# A minibinder for a DUF2267 domain-containing protein

A lone lysine carries the only charge in the site considered here, a patch of a DUF2267 domain-containing protein from Alphaproteobacteria. The rest is largely hydrophobic helix and loop, dotted with serines and glycines.

Target sequence: MRQDSRMQELIDRIVTASGLSPEKAEKGLGIMLNLIQTQGNQNKVQELFDKLPGAAELARAQGGDGAGKGGGGLLGMLAGGMMGGPLAAISKLSAAGLSMDQIKALGTTTLDYAKEKAGAPLVKEVAGSIPGLSGYV

Starting binder, 67 residues: NDHEEEIEELERELRILRHILEFAEIMLEEAREKGNEEKEEKAEIIVAILEKAIKIAEKAKRKAKNQ

A model of the two together, with the target as the first chain:
Amino acid sequence: MRQDSRMQELIDRIVTASGLSPEKAEKGLGIMLNLIQTQGNQNKVQELFDKLPGAAELARAQGGDGAGKGGGGLLGMLAGGMMGGPLAAISKLSAAGLSMDQIKALGTTTLDYAKEKAGAPLVKEVAGSIPGLSGYV
Amino acid sequence: NDHEEEIEELERELRILRHILEFAEIMLEEAREKGNEEKEEKAEIIVAILEKAIKIAEKAKRKAKNQ
């Protein structure tokens, strides 16, 4: 069964930019989209995801599974309680095996793709309010 | 060698902790630039906790190597 081809172009760009396997690129993308979905302004995130078919499903797959939060339940609890999801997202990405360079490439590629599909103003509005992500817009 | 497995696990945890610390320091700098005192104070606490956790893990790694 072919999977959600709606995000395949973005996954391919992430693979090219980061050198990640397609499986890690898809997982990393889902973790990042989940961060955007949970930490961004809810109305603006919905507007953004309306222009990125498949994004909400990928975000939910990494957020809704709940099973096996990657890398350090304690650190995830602290990040979730103190700074919100950005630290939890970094923990999950690192636990999935992504290096900091790969995480950077993932973030840059995802936000650039989002700007192409939804326009830079909307992307800056959504990502600019998320600590640690605002530097990539 | 079971000590080598323990060391490898500690090294993996240290890599994750150091990645998180680096990003927490970025968030602290952003909070300072925006003048958000509440986020700045939270980020300072998180950085301090991570620095201590890293030192404890490094000490545990050195102890495992000396066995």

All structures were computed, as was every verdict on whether binding rose, fell or held, and nothing was measured. Each step made substitutions in the template, the best design up to that point. The first template was the starting binder, which had two helices and could not be placed reliably on the target.

## 1. Met27Tyr/Lys42Ile

Predicted affinity decreased after Met27Tyr/Lys42Ile. The pair put an aromatic ring on the binder's first helix and removed a charge from its second. Neither design docked reliably, so no contact could account for the drop.

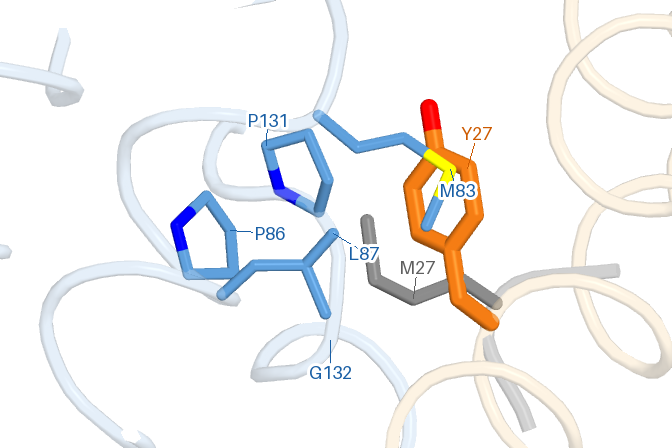
Met27Tyr near target Met83, Leu87 and Pro131, with the old side chain in gray, the new one in orange and target residues in blue. Only one of the repeated predictions is pictured each time, with dashes for its possible hydrogen bonds; the text counts only contacts that most of the models share.

## 2. Ile20Ala

For this binder, Ile20Ala was predicted to hinder binding. Trimming this first-helix side chain to a methyl group removed hydrophobic surface, but with the placement still uncertain, any link to the result was conjecture.

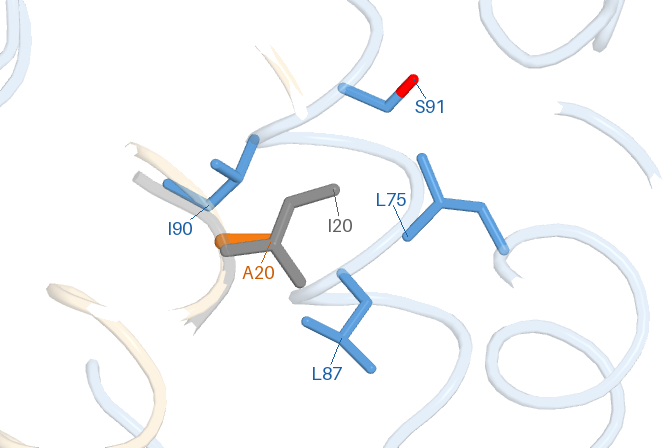
Ile20Ala with target Leu87, Ile90 and Ser91.

## 3. His19Tyr

Given His19Tyr, the model expected diminished binding. A larger ring tipped with a hydroxyl, again on the first helix, left the binder without a settled position. The starting design remained the template.

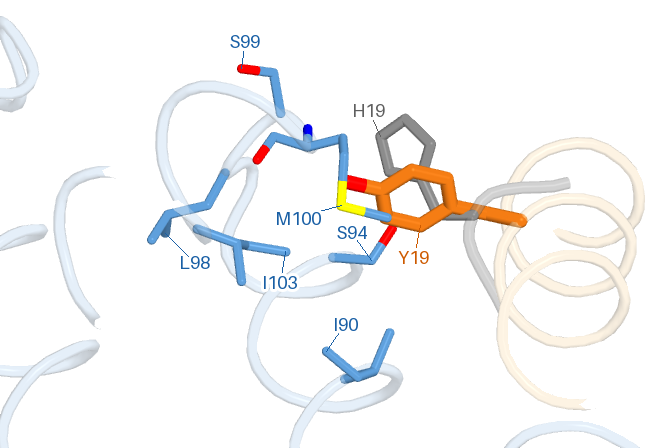
His19Tyr with target Ile90, Ser94 and Met100.

## 4. His19Phe/Ala43Gly

Computed affinity fell with His19Phe/Ala43Gly, and the docking stayed ambiguous. A bigger aromatic at binder position 19 had again accompanied a loss, although here the glycine may also have loosened the second helix.

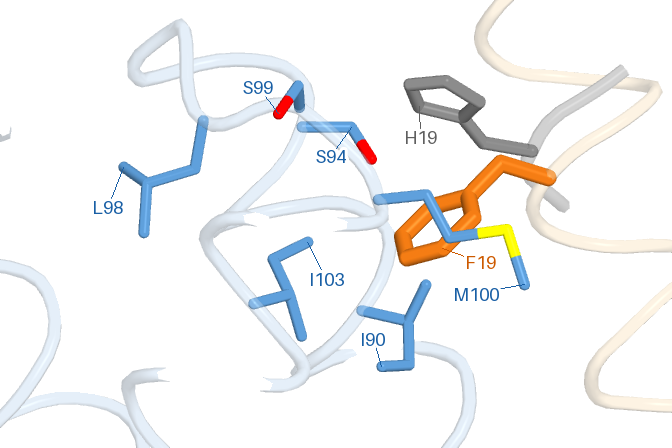
His19Phe with target Ser94, Leu98 and Met100.

## 5. Phe23Leu/Ile49Leu

Phe23Leu/Ile49Leu hindered binding in the prediction. Both positions, one on each binder helix, stayed hydrophobic but changed shape. There was no dependable complex from which to assign the cost to either.

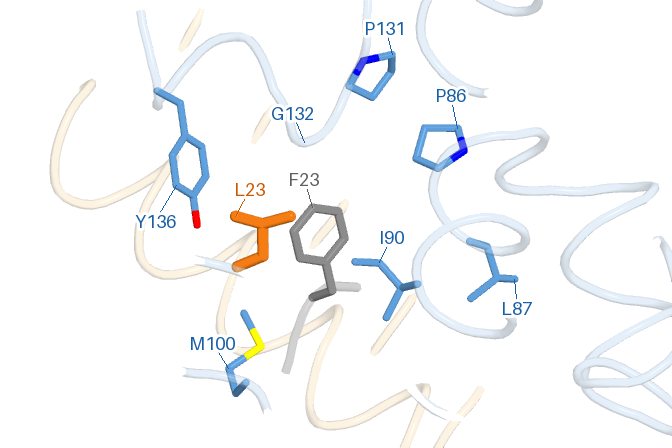
Phe23Leu with target Pro86, Leu87 and Ile90.

## 6. His19Asp/Ile20Ala

With His19Asp/Ile20Ala, expected binding was essentially unaltered, and the template stayed. Ile20Ala alone had been unfavorable, so the aspartate may have offset it. That inference was tentative, since the binder still had no clear placement.

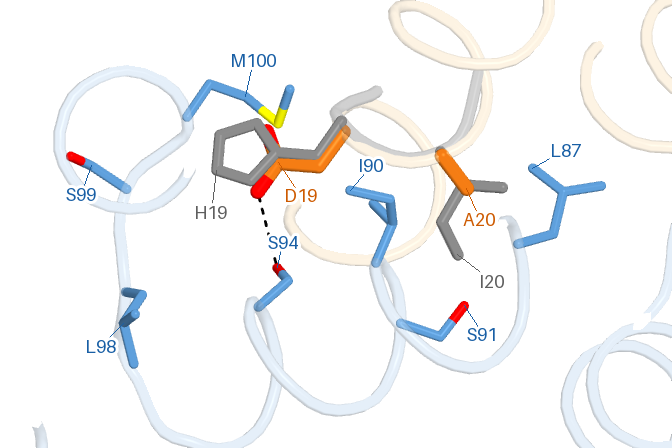
His19Asp/Ile20Ala with target Leu87, Ser91, Ser94 and Met100.

## 7. Arg15Lys/His19Asp

Predicted affinity increased after Arg15Lys/His19Asp, and this design became the template. The binder now took up a defined position. Its Lys15 hydrogen-bonded to the side chain and backbone of target Ser94, while Asp19, a helical turn away, hydrogen-bonded to the same serine and rested against it and target Met100.

A serine hydroxyl can both accept and donate hydrogen bonds, so an amine and a carboxylate made plausible partners. Neither substitution was tested alone.

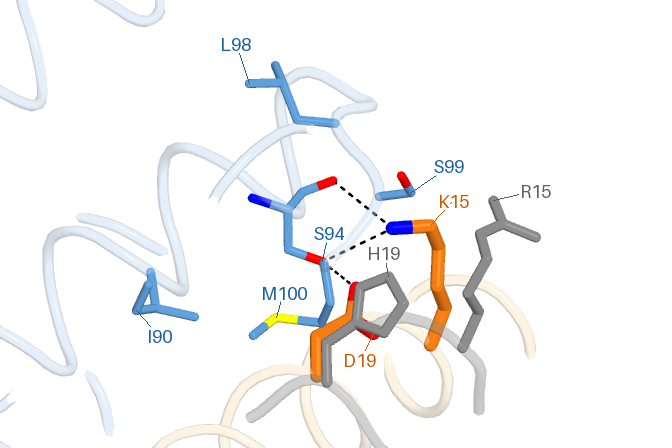
Arg15Lys/His19Asp with target Ser94, Leu98 and Met100.

## 8. Lys39Gln

Lys39Gln helped modelled binding greatly and was carried forward. On the binder's second helix, the lysine had only grazed target Ser129, whereas the glutamine lay against Met83 in a target loop. A shorter, neutral side chain probably sat more easily by this hydrophobic stretch than a charged amine, which is costly to strip of water.

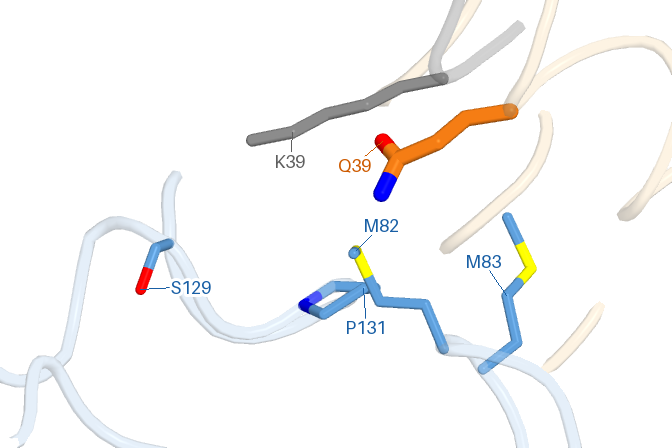
Lys39Gln with target Met83, Ser129 and Pro131.

## 9. Glu41Arg/Ala43Thr

Given Glu41Arg/Ala43Thr, the model expected improved binding, and both second-helix substitutions joined the template. The contacts did not explain the gain. Binder position 41 had no lasting partner on the target before or after, Thr43 gave up the alanine's contact with target Met83, and binder Ile46 came away from target Leu78.

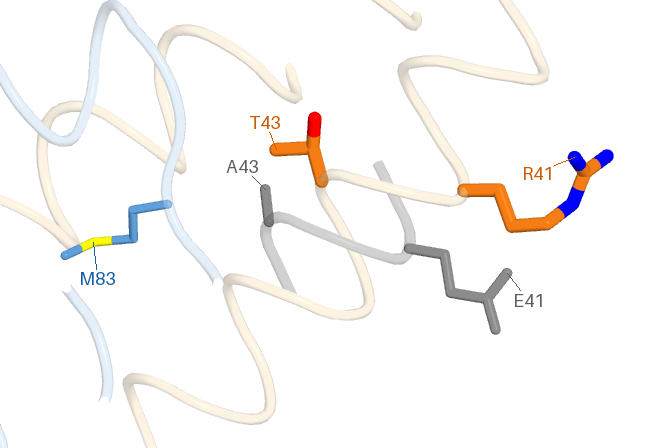
Glu41Arg/Ala43Thr with target Met83.

## 10. Asp19Lys

Computed affinity dropped sharply after Asp19Lys. The binder's aspartate had hydrogen-bonded to target Ser94 and nestled against Met100, but with lysine there the binder could no longer be placed reliably. The longer side chain could not accept a hydrogen bond, and it probably also set like charges side by side with binder Lys15.

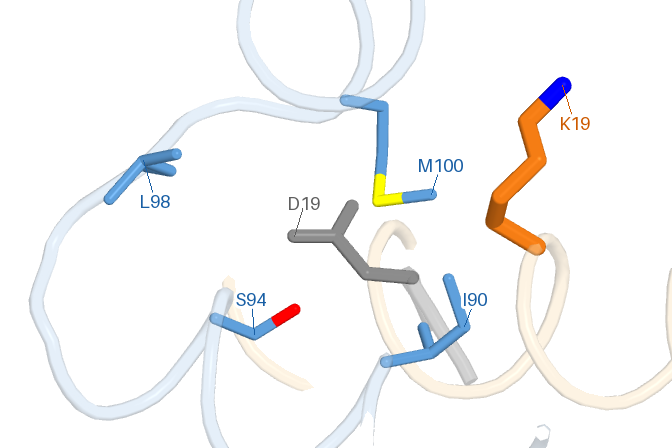
Asp19Lys with target Ile90, Ser94 and Met100.

## 11. Asp19Thr/Ala57Ile

Asp19Thr/Ala57Ile was predicted to hinder binding. Binder Thr19 still met target Ser94 and Met100 but lacked the aspartate's hydrogen bond, and binder Lys15 lost its bonds to target Ser94 and the Leu98 backbone. This suggested that the carboxylate also held the lysine in place. Binder position 57 stayed clear of the target, though an indirect effect was possible. The template kept Asp19.

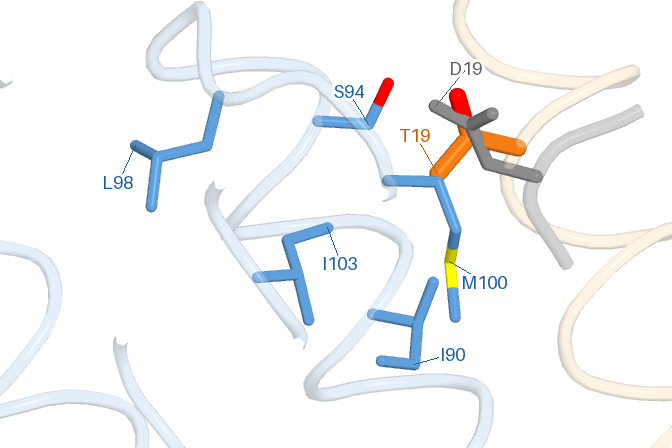
Asp19Thr with target Ser94, Leu98 and Met100.

## 12. Glu22Lys/Phe23Gln

With Glu22Lys/Phe23Gln, expected binding was severely diminished, and the defined placement vanished. Binder Glu22 had lain against target Met100 and formed a salt bridge with Lys104, the site's lone charge. Binder Phe23 had covered target Pro86, Ile90 and Gly132. Either charge repulsion or a polar amide on that nonpolar surface could have caused the loss.

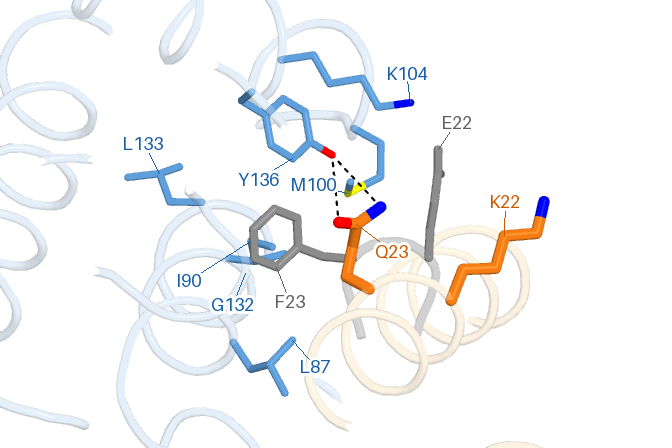
Glu22Lys/Phe23Gln with target Ile90, Met100, Lys104 and Gly132.

## 13. Glu22Ala/Ile26Ala

Predicted affinity decreased steeply following Glu22Ala/Ile26Ala. Neither alanine engaged the target, so binder position 22 lost its contact with Met100 and its salt bridge to Lys104, and position 26 its light touch on target Gly132 and Tyr136. Binder Glu30 also let go of the backbone of target Gly132 and Ser134. Removing Glu22 was a likely contributor, as in step 12, but was never tested alone.

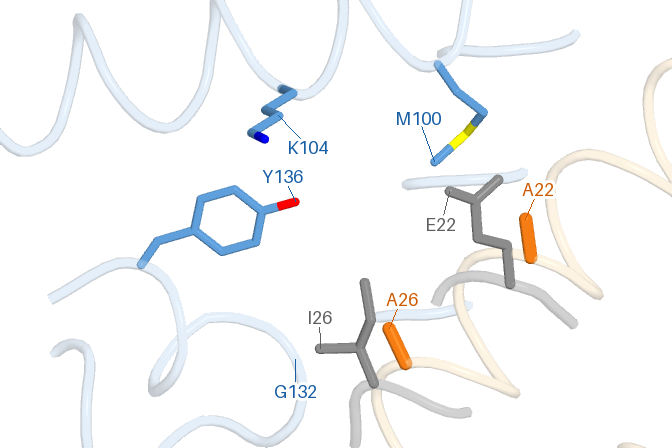
Glu22Ala/Ile26Ala with target Met100, Lys104, Gly132 and Tyr136.

## 14. Ile20Ala/Lys34Gln

Ile20Ala/Lys34Gln helped binding in the model and gave a new template. Binder Ile20 had pressed against target Leu87 and Ser91, while the alanine only brushed those residues and Ile90. Binder Gln34 kept the lysine's hydrogen bond to target Ser134, and binder Glu30 gained contact with target Gly132.

The first helix may have settled differently with less bulk or less charge. Ile20Ala had been unfavorable in the starting binder, so any benefit depended on context, and Lys34Gln may have been responsible instead.

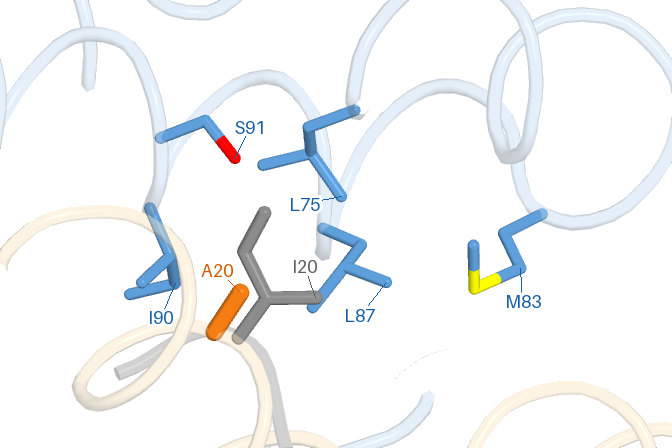
Ile20Ala with target Leu87, Ile90 and Ser91.

## 15. Glu13Asp/Ala20Met

Given Glu13Asp/Ala20Met, the model expected about the same binding, so neither was kept. Binder position 13 traded a faint contact with target Leu74 for one with Leu75, and Met20 reached target Ala79, Leu87 and Ser91. Binder Met27 and Ile46 also picked up target Met83 and Met82, respectively. The flexible methionine apparently fitted, but the added contact brought no net gain.

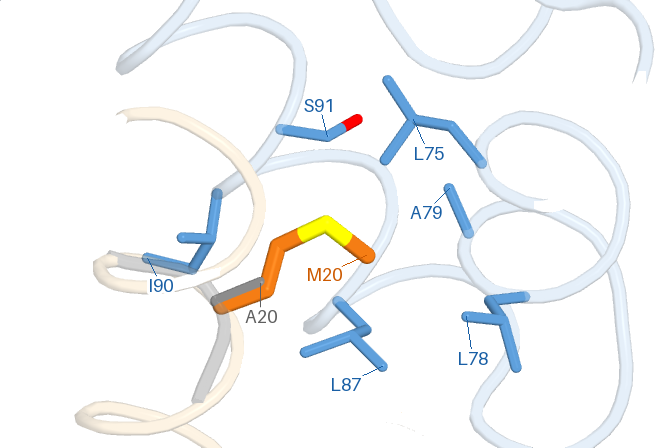
Ala20Met with target Ala79, Leu87 and Ser91.

## 16. Ile49Lys

Computed affinity was roughly maintained after Ile49Lys, and the template was unchanged. The isoleucine, on the binder's second helix, had no persistent target contact in this template. The lysine lay against target Met82, as did binder Ile46. The position may have been exposed enough for the lysine's carbon chain to touch the methionine while its amine stayed in water.

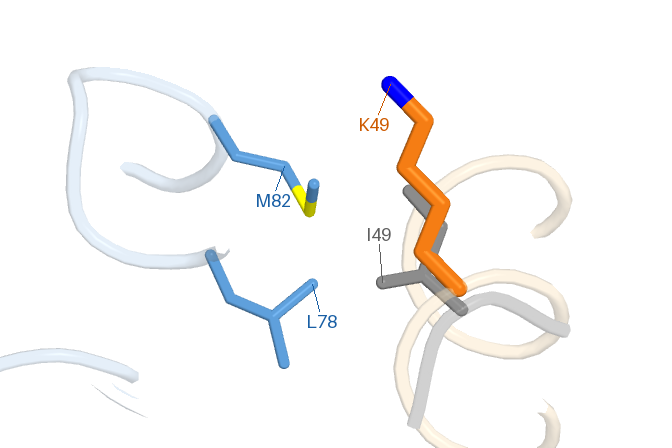
Ile49Lys with target Leu78 and Met82.

## 17. Arg12Leu/Ile45Ala

Arg12Leu/Ile45Ala was predicted to help binding, and the pair was adopted. Neither position, one on each binder helix, made a sustained target contact before or after, so the interface offered no explanation. An effect on the binder's own fold was conceivable, since alanine favors helices more than isoleucine does.

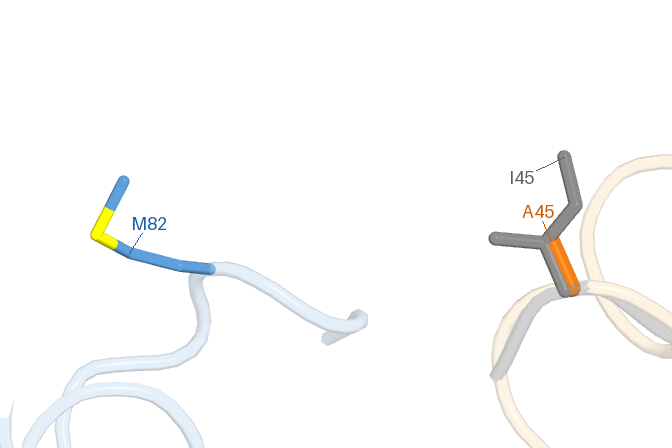
Ile45Ala with target Met82.

## 18. Leu50Arg/Ala53Gly

With Leu50Arg/Ala53Gly, expected binding was much diminished. The original second-helix residues had both skimmed target Leu74, and Leu50 also Leu78. The binder now shifted, with its Arg50 against target Leu87 and its Gly53 just reaching Leu75. Binder Phe23 lost target Leu87, Glu30 its close fit with target Gly132, and Gln39 its contact with target Pro131. A bulky charge among leucines may have forced the move, and the glycine may have weakened the helix.

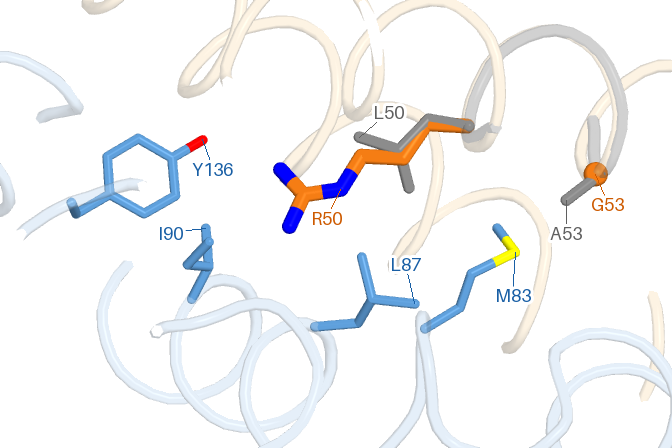
Leu50Arg/Ala53Gly with target Met83, Leu87 and Ile90, the old binder laid onto the new pose.

## 19. Lys15Tyr/Ala24Ser

Predicted affinity fell heavily after Lys15Tyr/Ala24Ser, and the binder's placement became uncertain. Its Lys15 had hydrogen-bonded to the side chain of target Ser94 and the backbone of Ser94 and Leu98, a set of bonds that a rigid tyrosine was unlikely to reproduce. Binder Ala24 had only grazed target Leu87, but a hydroxyl beside that leucine may have added to the cost.

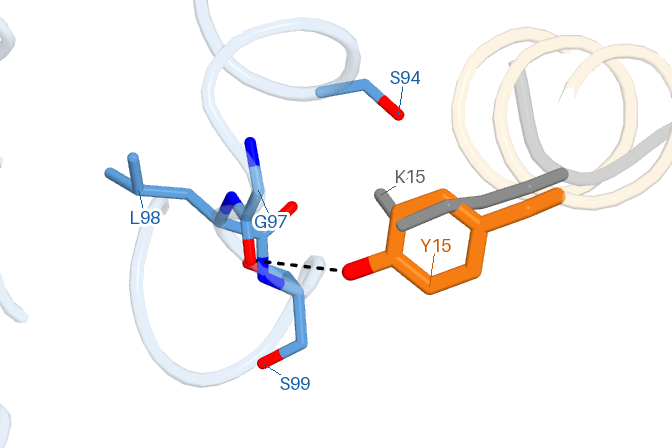
Lys15Tyr with target Ser94, Gly97 and Leu98.

## The resulting design

The best design came from step 17 and carried Arg12Leu/Arg15Lys/His19Asp/Ile20Ala/Lys34Gln/Lys39Gln/Glu41Arg/Ala43Thr/Ile45Ala. Its predicted binding was far better than that of the starting binder, and its interface was modelled with confidence.

Final sequence: NDHEEEIEELELELKILRDALEFAEIMLEEAREQGNEEQERKTEAIVAILEKAIKIAEKAKRKAKNQ

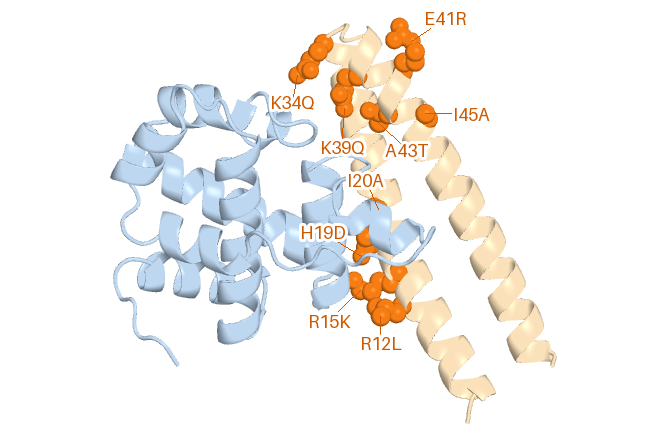
The whole final complex, with the target in pale blue, the binder in pale orange and side chains that differ from the start as orange spheres.

## What the target wants from a binder

The predictions favored a first helix with polar anchors around a hydrophobic patch. An amine at binder position 15 and a short carboxylate at 19 engaged target Ser94, with the amine also reaching the Leu98 backbone. Binder Glu22 paired with target Lys104, and Glu30 hydrogen-bonded to the Gly132 backbone and to Ser134.

Among the nonpolar contacts, binder Phe23 covered target Pro86, Leu87, Ile90 and Gly132, and Met27 met Leu87 and Pro131. Binder Ile16 and Leu17 lay against target Leu75 and its neighbors, while Ile46 and Ile49 shared target Met83. Position 20 accommodated alanine or methionine, and 49 tolerated lysine. The clearest gain from a single substitution came from neutral glutamine at binder position 39, which ended up against target Pro131.

The predictions argued against lysine or a larger aromatic ring at binder position 19. With less certainty, because these substitutions came in pairs, they also disfavored threonine at 19, tyrosine at 15, loss of the acid at 22 or the ring at 23, and arginine at 50 beside the target's leucines.